# Editing a minibinder against a DUF4279 domain-containing protein

The target is a DUF4279 domain-containing protein from Litoreibacter albidus.

Target sequence: MNAVANYFDVELLIRHPKLSADEITKTLDLTPDVSFNVGEQRVTPVGTTLDGKYRHSSWSLSWQFVSEKRFFACVESVLNKLKPKQSFFVQIAEEGGKTMLNLKLYGRVHSGDVGTMKLIEALKQMEILLGLEVFPDWDEAEESLNTLARQAQKMN

Starting binder: MRKRIVFNLEEFDIDKIDEVLRALEETLEAAAKLPNATVEVRVPPGVSEADRERVRELLKKHRVPGHRNLMSPLPDWD

Modelled complex:
Amino acid sequence: MNAVANYFDVELLIRHPKLSADEITKTLDLTPDVSFNVGEQRVTPVGTTLDGKYRHSSWSLSWQFVSEKRFFACVESVLNKLKPKQSFFVQIAEEGGKTMLNLKLYGRVHSGDVGTMKLIEALKQMEILLGLEVFPDWDEAEESLNTLARQAQKMN
Amino acid sequence: MRKRIVFNLEEFDIDKIDEVLRALEETLEAAAKLPNATVEVRVPPGVSEADRERVRELLKKHRVPGHRNLMSPLPDWD
């Protein structure tokens, strides 16, 4: 098993046309992986300045889970940690912002889960979207061949 | 311990795609020097398939064992 196939992510994404990412950090008491403040000069991650200014604040944070866990249950567990801040997420939506819990699945062939009505109701109450991204493993066939080659080398 | 780097094409002028791809390559080169990195590229729906393929080629060119170079399929959720 390689590191890409060993986990999935649940990512909290927030975009806001007026509220700064620093204010989001302070209110949630969570340090983001990545953030931009609306109205600031666009820069690349390595510091190169580009034309224009950010049109909205962006804030994101990811949690990793082992691939054996049920991924909708993990989304629910993250949502439960956010629930004490429900009024803030509702405020974001009222102010024209958007919030998403984004499920990222890597290299999966046969995977599935069942979402509960409790999860769906909680997402609605908190004004949080549910996203899904699947990143297929384009090298799956090569990985199978490499495994067979290694096994053949070990046969003595 | 994993460094997450997000490159969002939505936040750049699509009409200057060559400049943006050059900036993306600089970012990938810098990330390749880190012990563990994930580089996520967010590509809005208005970017052509030809330009999406140019992004995929850059991500593949700069692949490092133990790193993740990802192109996000998320649509504009505005």

All structures and binding changes here come from a computational model, not from measurements.

## Design 1: Arg4 to Phe

My guess from the model is that Arg4 to Phe, in the binder's first strand, leaves binding about unchanged. Arginine pairs with target Glu11 and hydrogen-bonds to Ser60, but sits near the like-charged Lys104. Phenylalanine only grazes that lysine. Relief of repulsion may offset the lost bonds, and the starting binder remains the baseline.

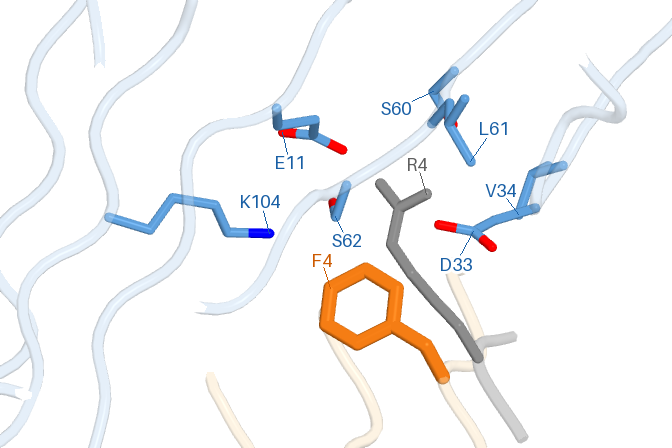
Arg4 to Phe near target Glu11, Ser60 and Lys104, with the old side chain gray, the new one orange and target residues blue. Throughout, dashed lines are the polar contacts of just the one model drawn; the text counts only contacts that most of the models share.

## Design 2: Glu40 to Arg, Asp78 to Ser

The model says Glu40 to Arg with Asp78 to Ser likely has little effect on binding. In the second strand, Glu40 attracts target Lys104 and repels Glu11. Arginine reverses both relationships and also pairs with target Glu133. The terminal Ser78 hydrogen-bonds to target Arg15, but binder Arg42 loses its salt bridge. This mixed-charge patch seems to offer either charge a compromise, and the baseline stays.

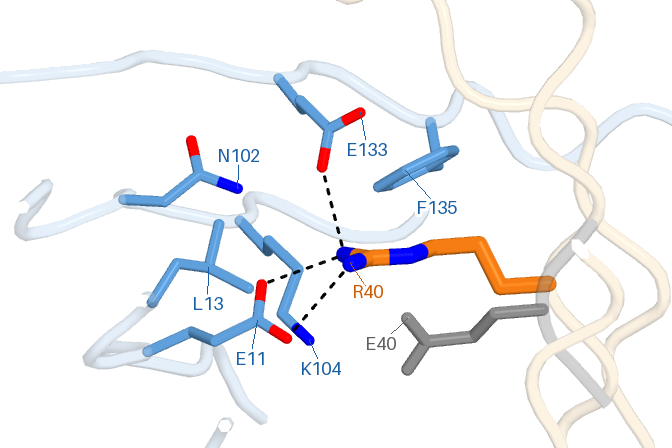
Glu40 to Arg among target Glu11, Lys104 and Glu133.

## Design 3: Ala37 to Val, Arg42 to Tyr

The variant with Ala37 to Val and Arg42 to Tyr, both in the second strand, is predicted to bind about as tightly as the baseline. Position 37 makes no lasting contact either way. Tyr42 replaces the salt bridge to target Glu11 with a hydrogen bond and removes a positive charge near Lys104, plausibly an even trade. Neither edit is kept.

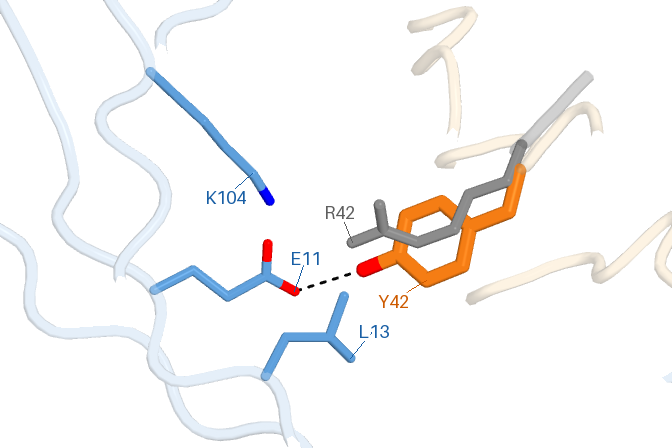
Arg42 to Tyr beside target Glu11, Leu13 and Lys104.

## Design 4: Val6 to Thr, Arg63 to Lys

Versus the baseline, Val6 to Thr with Arg63 to Lys is expected to bind about equally well. In the first strand, the more polar threonine gives up valine's packing against target Val34. In a loop, the shorter lysine loses arginine's salt bridge to target Asp139. The contacts don't explain why these losses cost so little. I carry neither edit forward.

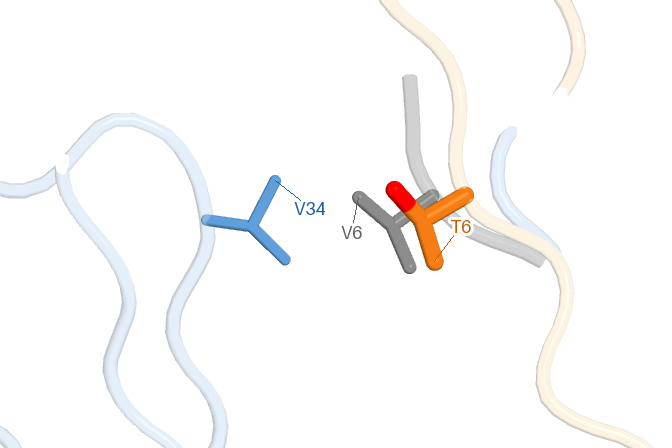
Val6 to Thr next to target Val34.

## Design 5: Asn8 to Asp, Leu70 to Phe

Against this target, Asn8 to Asp with Leu70 to Phe makes for an essentially unchanged binder in the model. The first strand's Asn8 has no steady partner, whereas aspartate pairs with target Arg15. In the third strand, Phe70 rests against target Phe135 as leucine does. The pose shifts and binder Arg68 slips off target Tyr106, perhaps cancelling the new salt bridge. The baseline stands.

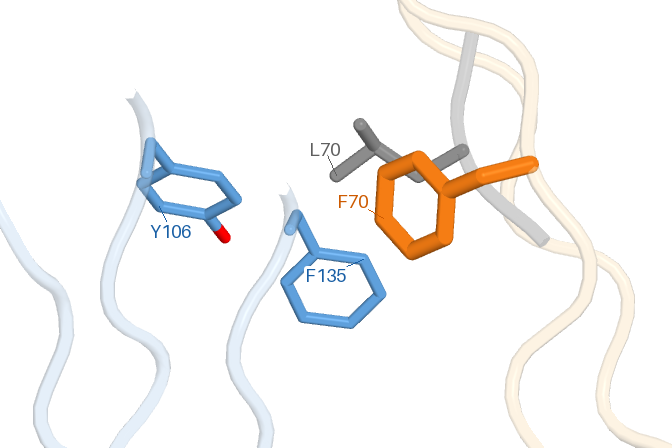
Leu70 to Phe beside target Tyr106 and Phe135.

## Design 6: Arg68 to Lys

Going by the prediction, I'd guess Arg68 to Lys leaves binding where it is. This third-strand arginine lies against target Tyr7 and Tyr106 and hydrogen-bonds to Tyr7. Lysine's long aliphatic stem preserves the packing without the hydrogen bond, which suggests that bond is worth little. The edit is set aside.

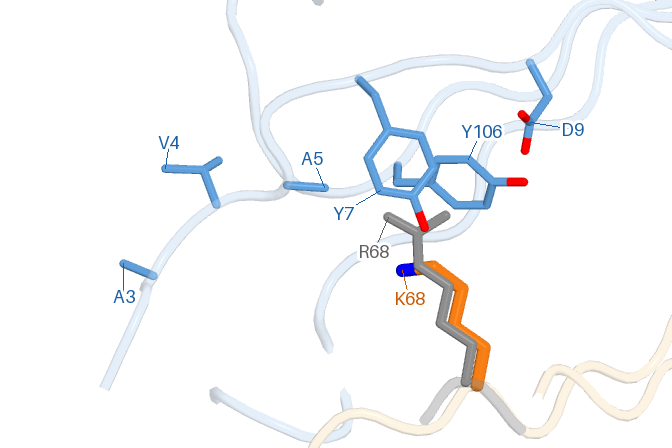
Arg68 to Lys near target Tyr7, Asp9 and Tyr106.

## Design 7: Lys16 to Val

From what the model says, Lys16 to Val likely makes no real difference to binding. This loop lysine forms a salt bridge with target Asp51, which the short, neutral valine only brushes. Ion pairs compete with water and often contribute little, as may be the case here. The baseline keeps its lysine.

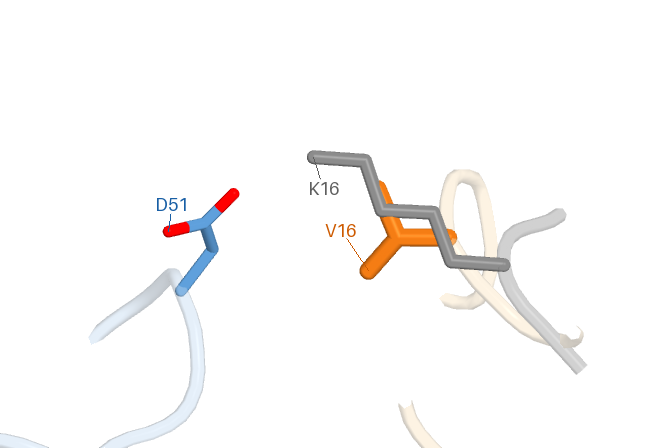
Lys16 to Val opposite target Asp51.

## Design 8: Arg68 to Met, Leu74 to Thr

The Arg68 to Met, Leu74 to Thr variant is modelled as binding about as tightly as the baseline. The pose moves, and Met68 leaves target Tyr7 and Tyr106. In the C-terminal loop, Thr74 hydrogen-bonds to target Arg15 and leans on Lys98, where leucine makes only glancing contacts. Binder Leu70 and Trp77 each lose some packing, so gains and losses may balance. Both edits are dropped.

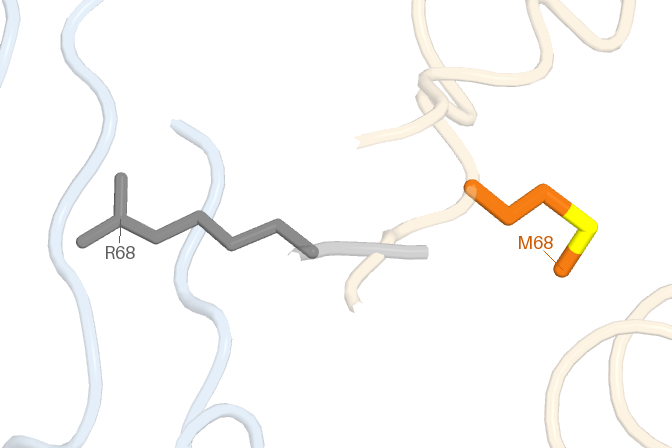
Arg68 to Met, with the old binder laid onto the new pose and no target residue close enough to draw.

## Design 9: Asn8 to Glu, Arg68 to Lys

Compared with the baseline, Asn8 to Glu with Arg68 to Lys is predicted to bind better. Where asparagine has no partner, Glu8 pairs with target Arg15, packs against Phe36 and hydrogen-bonds to Ser58. Lys68 trades the target's tyrosines for a hydrogen bond to Asn6. As the pose shifts, binder Glu10 and Asp13 engage target Arg42, and binder Phe12 meets target Arg55.

Lys68 alone is neutral in design 6, so Glu8 probably drives the gain, though the two could cooperate. Asp8 also pairs with target Arg15 in design 5, so I suspect the Phe36 contact and the new pose matter more than charge. This becomes the baseline.

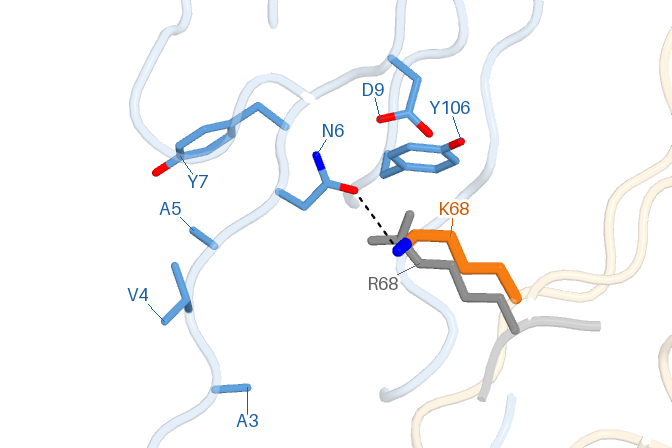
Arg68 to Lys near target Asn6, Tyr7 and Tyr106.

## Design 10: Arg2 to Gln

Arg2 to Gln makes for a binder of about the same predicted strength. In the current pose, neither side chain at this N-terminal loop position holds on to the target, so removing the charge presumably breaks nothing. Arg2 stays.

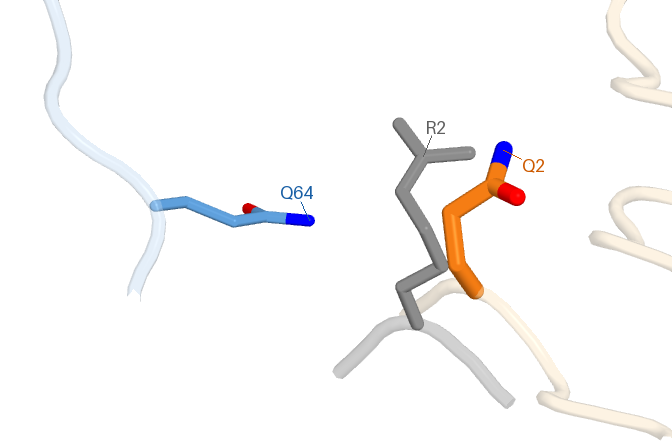
Arg2 to Gln near target Gln64.

## Design 11: Glu8 to Val, Ala50 to Glu

My model-based guess is that Glu8 to Val with Ala50 to Glu leaves binding roughly level. Valine cannot make glutamate's bonds to target Arg15 and Ser58, but it still covers Phe36, and its backbone hydrogen-bonds to target Arg42. Position 50, in the third helix, stays out of contact. This supports the idea that position 8 needs packing more than charge. The baseline keeps Glu8 and Ala50.

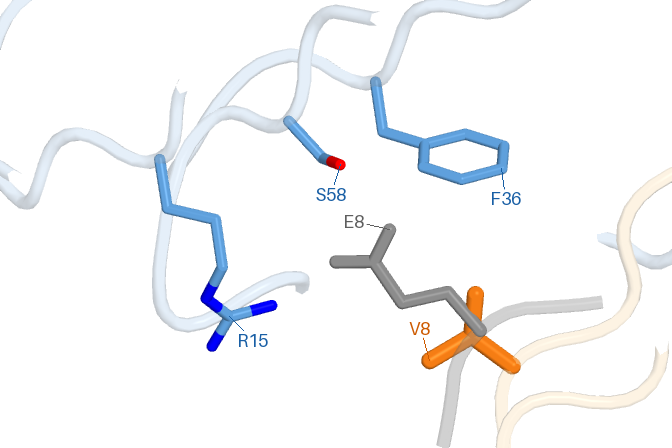
Glu8 to Val beside target Arg15, Phe36 and Ser58.

## Design 12: Arg63 to Ile, Leu74 to Tyr

According to the model, the loop edits Arg63 to Ile and Leu74 to Tyr likely leave binding much the same. Isoleucine abandons arginine's packing and salt bridge with target Glu142. Tyrosine keeps leucine's contact with target Arg15 and adds a hydrogen bond to it. These effects could cancel, or both could be small. Neither edit is adopted.

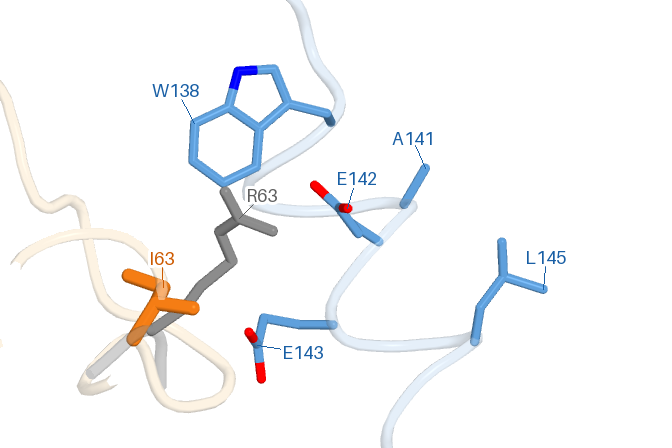
Arg63 to Ile near target Trp138 and Glu142.

## Design 13: Pro65 to Ile

The Pro65 to Ile variant is expected to bind about as tightly as the baseline. This loop proline has no steady contact, and isoleucine only skims target Glu142. A hydrophobic side chain probably has little to gain beside that carboxylate, and proline stays.

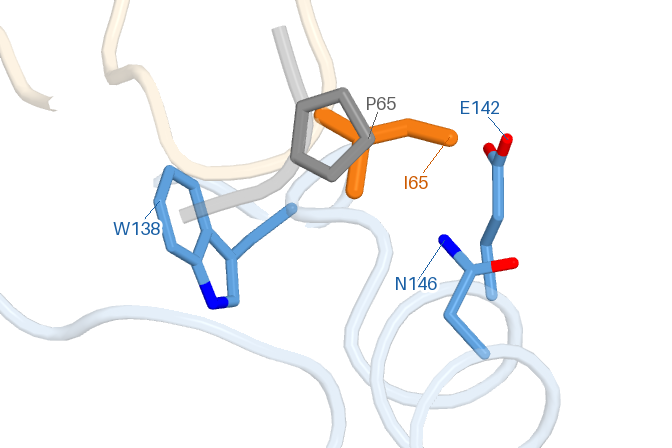
Pro65 to Ile near target Trp138, Glu142 and Asn146.

## Design 14: Arg2 to Met

Versus the baseline, Arg2 to Met binds about equally well in the model. Like arginine and glutamine, methionine finds no lasting partner from this loop position. Charged, polar and hydrophobic residues seem interchangeable here in this pose, so the baseline is unchanged.

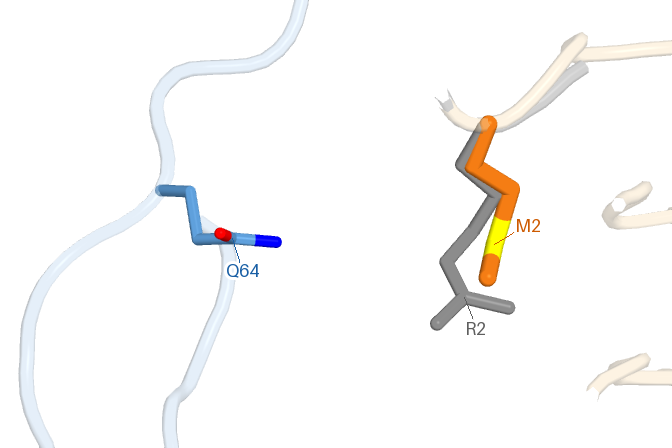
Arg2 to Met near target Gln64.

## Design 15: Arg4 to Phe

On the current baseline, Arg4 to Phe makes for a better predicted binder. Arginine pairs with target Glu11 and Asp33 and lies along Asp33 and Val34, still close to Lys104. Phenylalanine gives up the salt bridges, escapes the repulsion and packs against target Asp33 and Ser62. Binder Arg2 now pairs with target Asp9, and binder Lys68 returns to target Tyr7.

The same edit is neutral in design 1, where the ring finds almost nothing to touch. The pose adopted in design 9 apparently gives it a surface to rest on. Phe4 joins the baseline.

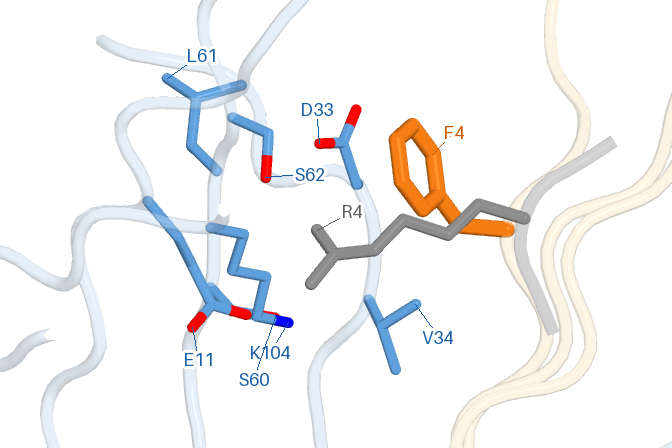
Arg4 to Phe among target Glu11, Asp33, Val34, Ser62 and Lys104.

## Design 16: Ile5 to Leu, Phe7 to Met

My guess, following the model, is that Ile5 to Leu with Phe7 to Met strengthens binding. Both sit in the first strand and face a target loop. Leu5 keeps isoleucine's contact with target Pro45, while Met7 keeps phenylalanine's with Thr44 but loses Leu50. Binder Phe4 now also reaches target Val34. The more flexible side chains may let the strand settle better, but I can't credit either alone. Both enter the baseline.

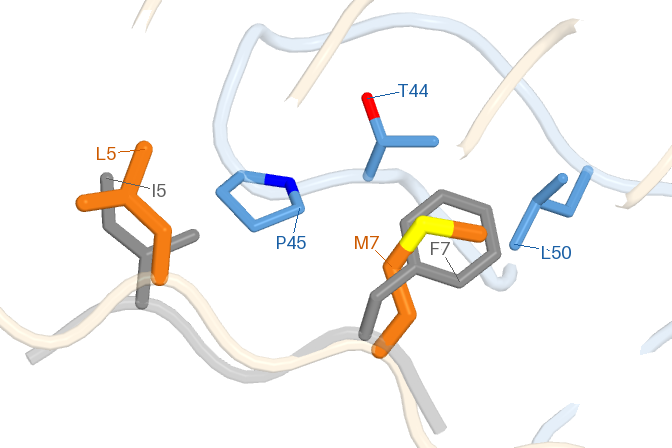
Ile5 to Leu and Phe7 to Met against target Thr44, Pro45 and Leu50.

## Design 17: Arg42 to His, Trp77 to Ser

The model indicates that Arg42 to His with Trp77 to Ser likely diminishes binding. Binder Arg42 reaches from the second strand to target Glu11, Ser58 and Ser60, while Trp77, near the C-terminus, packs against target Arg15, Lys98 and Leu129. Neither smaller replacement holds any steady contact. Tyr42 is tolerated in design 3, but it retains a bond to target Glu11 in an earlier pose, so either edit could be responsible here. Both are discarded.

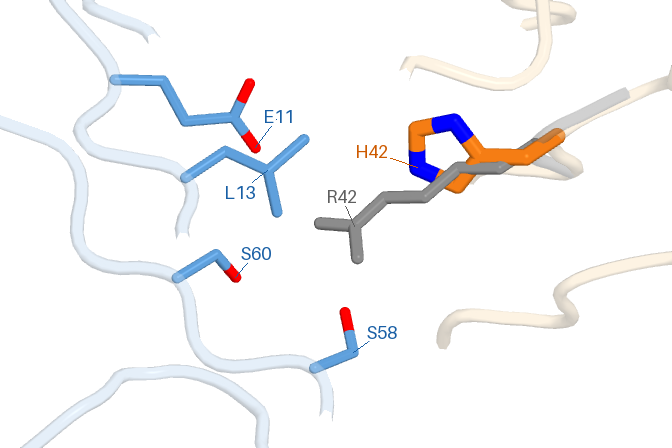
Arg42 to His near target Glu11, Ser58 and Ser60.

## Design 18: Glu10 to Met, Pro75 to Ile

The variant with the loop edits Glu10 to Met and Pro75 to Ile is predicted to bind about as tightly as the baseline. Methionine lies against target Arg42 and Arg55 just as glutamate does, suggesting that length matters more than charge there. Ile75 keeps proline's contact with target Met100 but loses Leu13. The baseline stays.

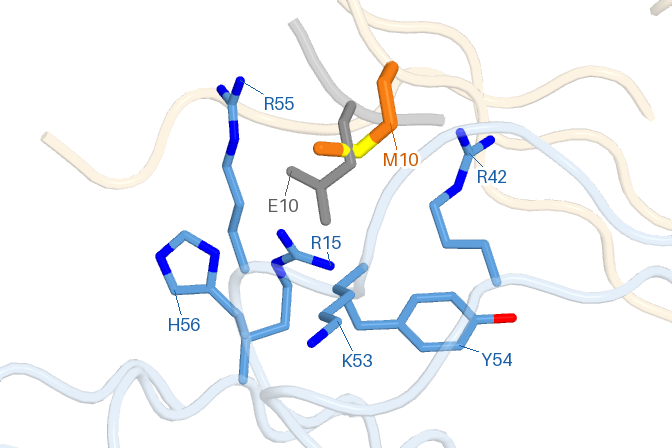
Glu10 to Met beside target Arg42 and Arg55.

## Design 19: Phe4 to Met, Val64 to Ala

Versus the baseline, Phe4 to Met with Val64 to Ala is expected to bind worse. Methionine still touches target Asp33 but loses the ring's packing on Val34. Loop position 64 makes no steady contact either way. The slimmer side chain at position 4 is the likelier cause, although Ala64 could affect the binder's own fold. Neither edit is kept.

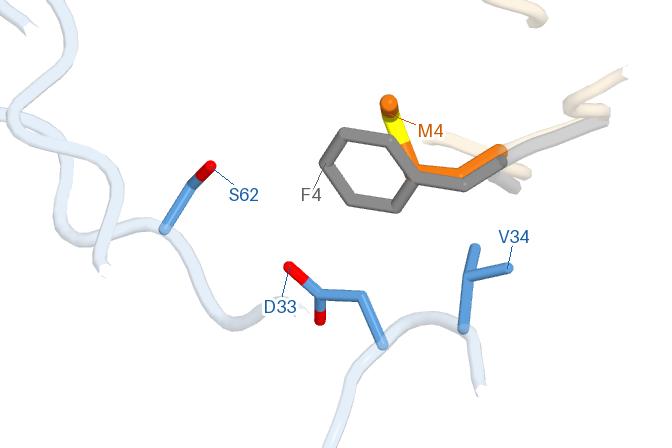
Phe4 to Met near target Asp33, Val34 and Ser62.

## What this target wants from a binder

The best overall is design 16, carrying Arg4 to Phe, Ile5 to Leu, Phe7 to Met, Asn8 to Glu and Arg68 to Lys. It is predicted to bind far better than the starting binder, with a confidently modelled interface.

Final binder: MRKFLVMELEEFDIDKIDEVLRALEETLEAAAKLPNATVEVRVPPGVSEADRERVRELLKKHRVPGHKNLMSPLPDWD

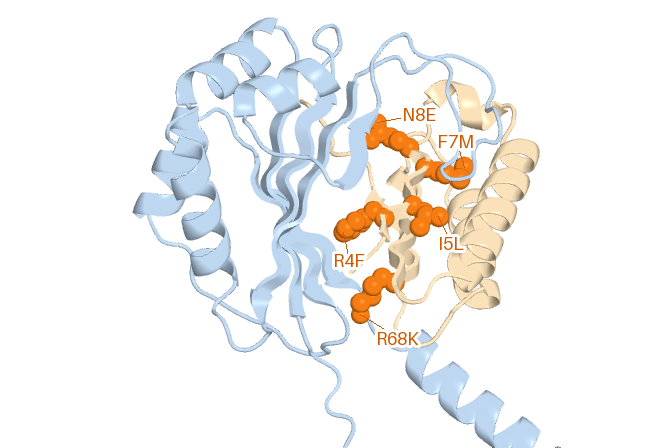
The final complex, with the target pale blue, the binder pale orange and side chains that differ from the start as orange spheres.

The predictions favor close packing along the binder's first strand, which holds all but one of the retained edits. They favor an aromatic ring at position 4 over target Asp33 and Val34, and aliphatic or methionine side chains at positions 5 to 7 against target Pro45, Val34 and Thr44. Position 8 appears to need contact with target Phe36, which glutamate and valine both supply.

Elsewhere, the favored design uses a long hydrogen-bonding residue at position 42 to reach target Glu11, Ser58 and Ser60. Binder Lys68 and Leu70 cover the target's aromatic Tyr7, Tyr106 and Phe135, while the bulky Trp77 spans target Arg15, Lys98 and Leu129.

The predictions argue against shrinking positions 42 and 77 together, and probably against giving up the ring at position 4. Edits at positions 2, 16, 40, 63 and 65 bring no predicted gain, and neither does simply adding a salt bridge. When the pose changes, a previously neutral edit can be worth another try.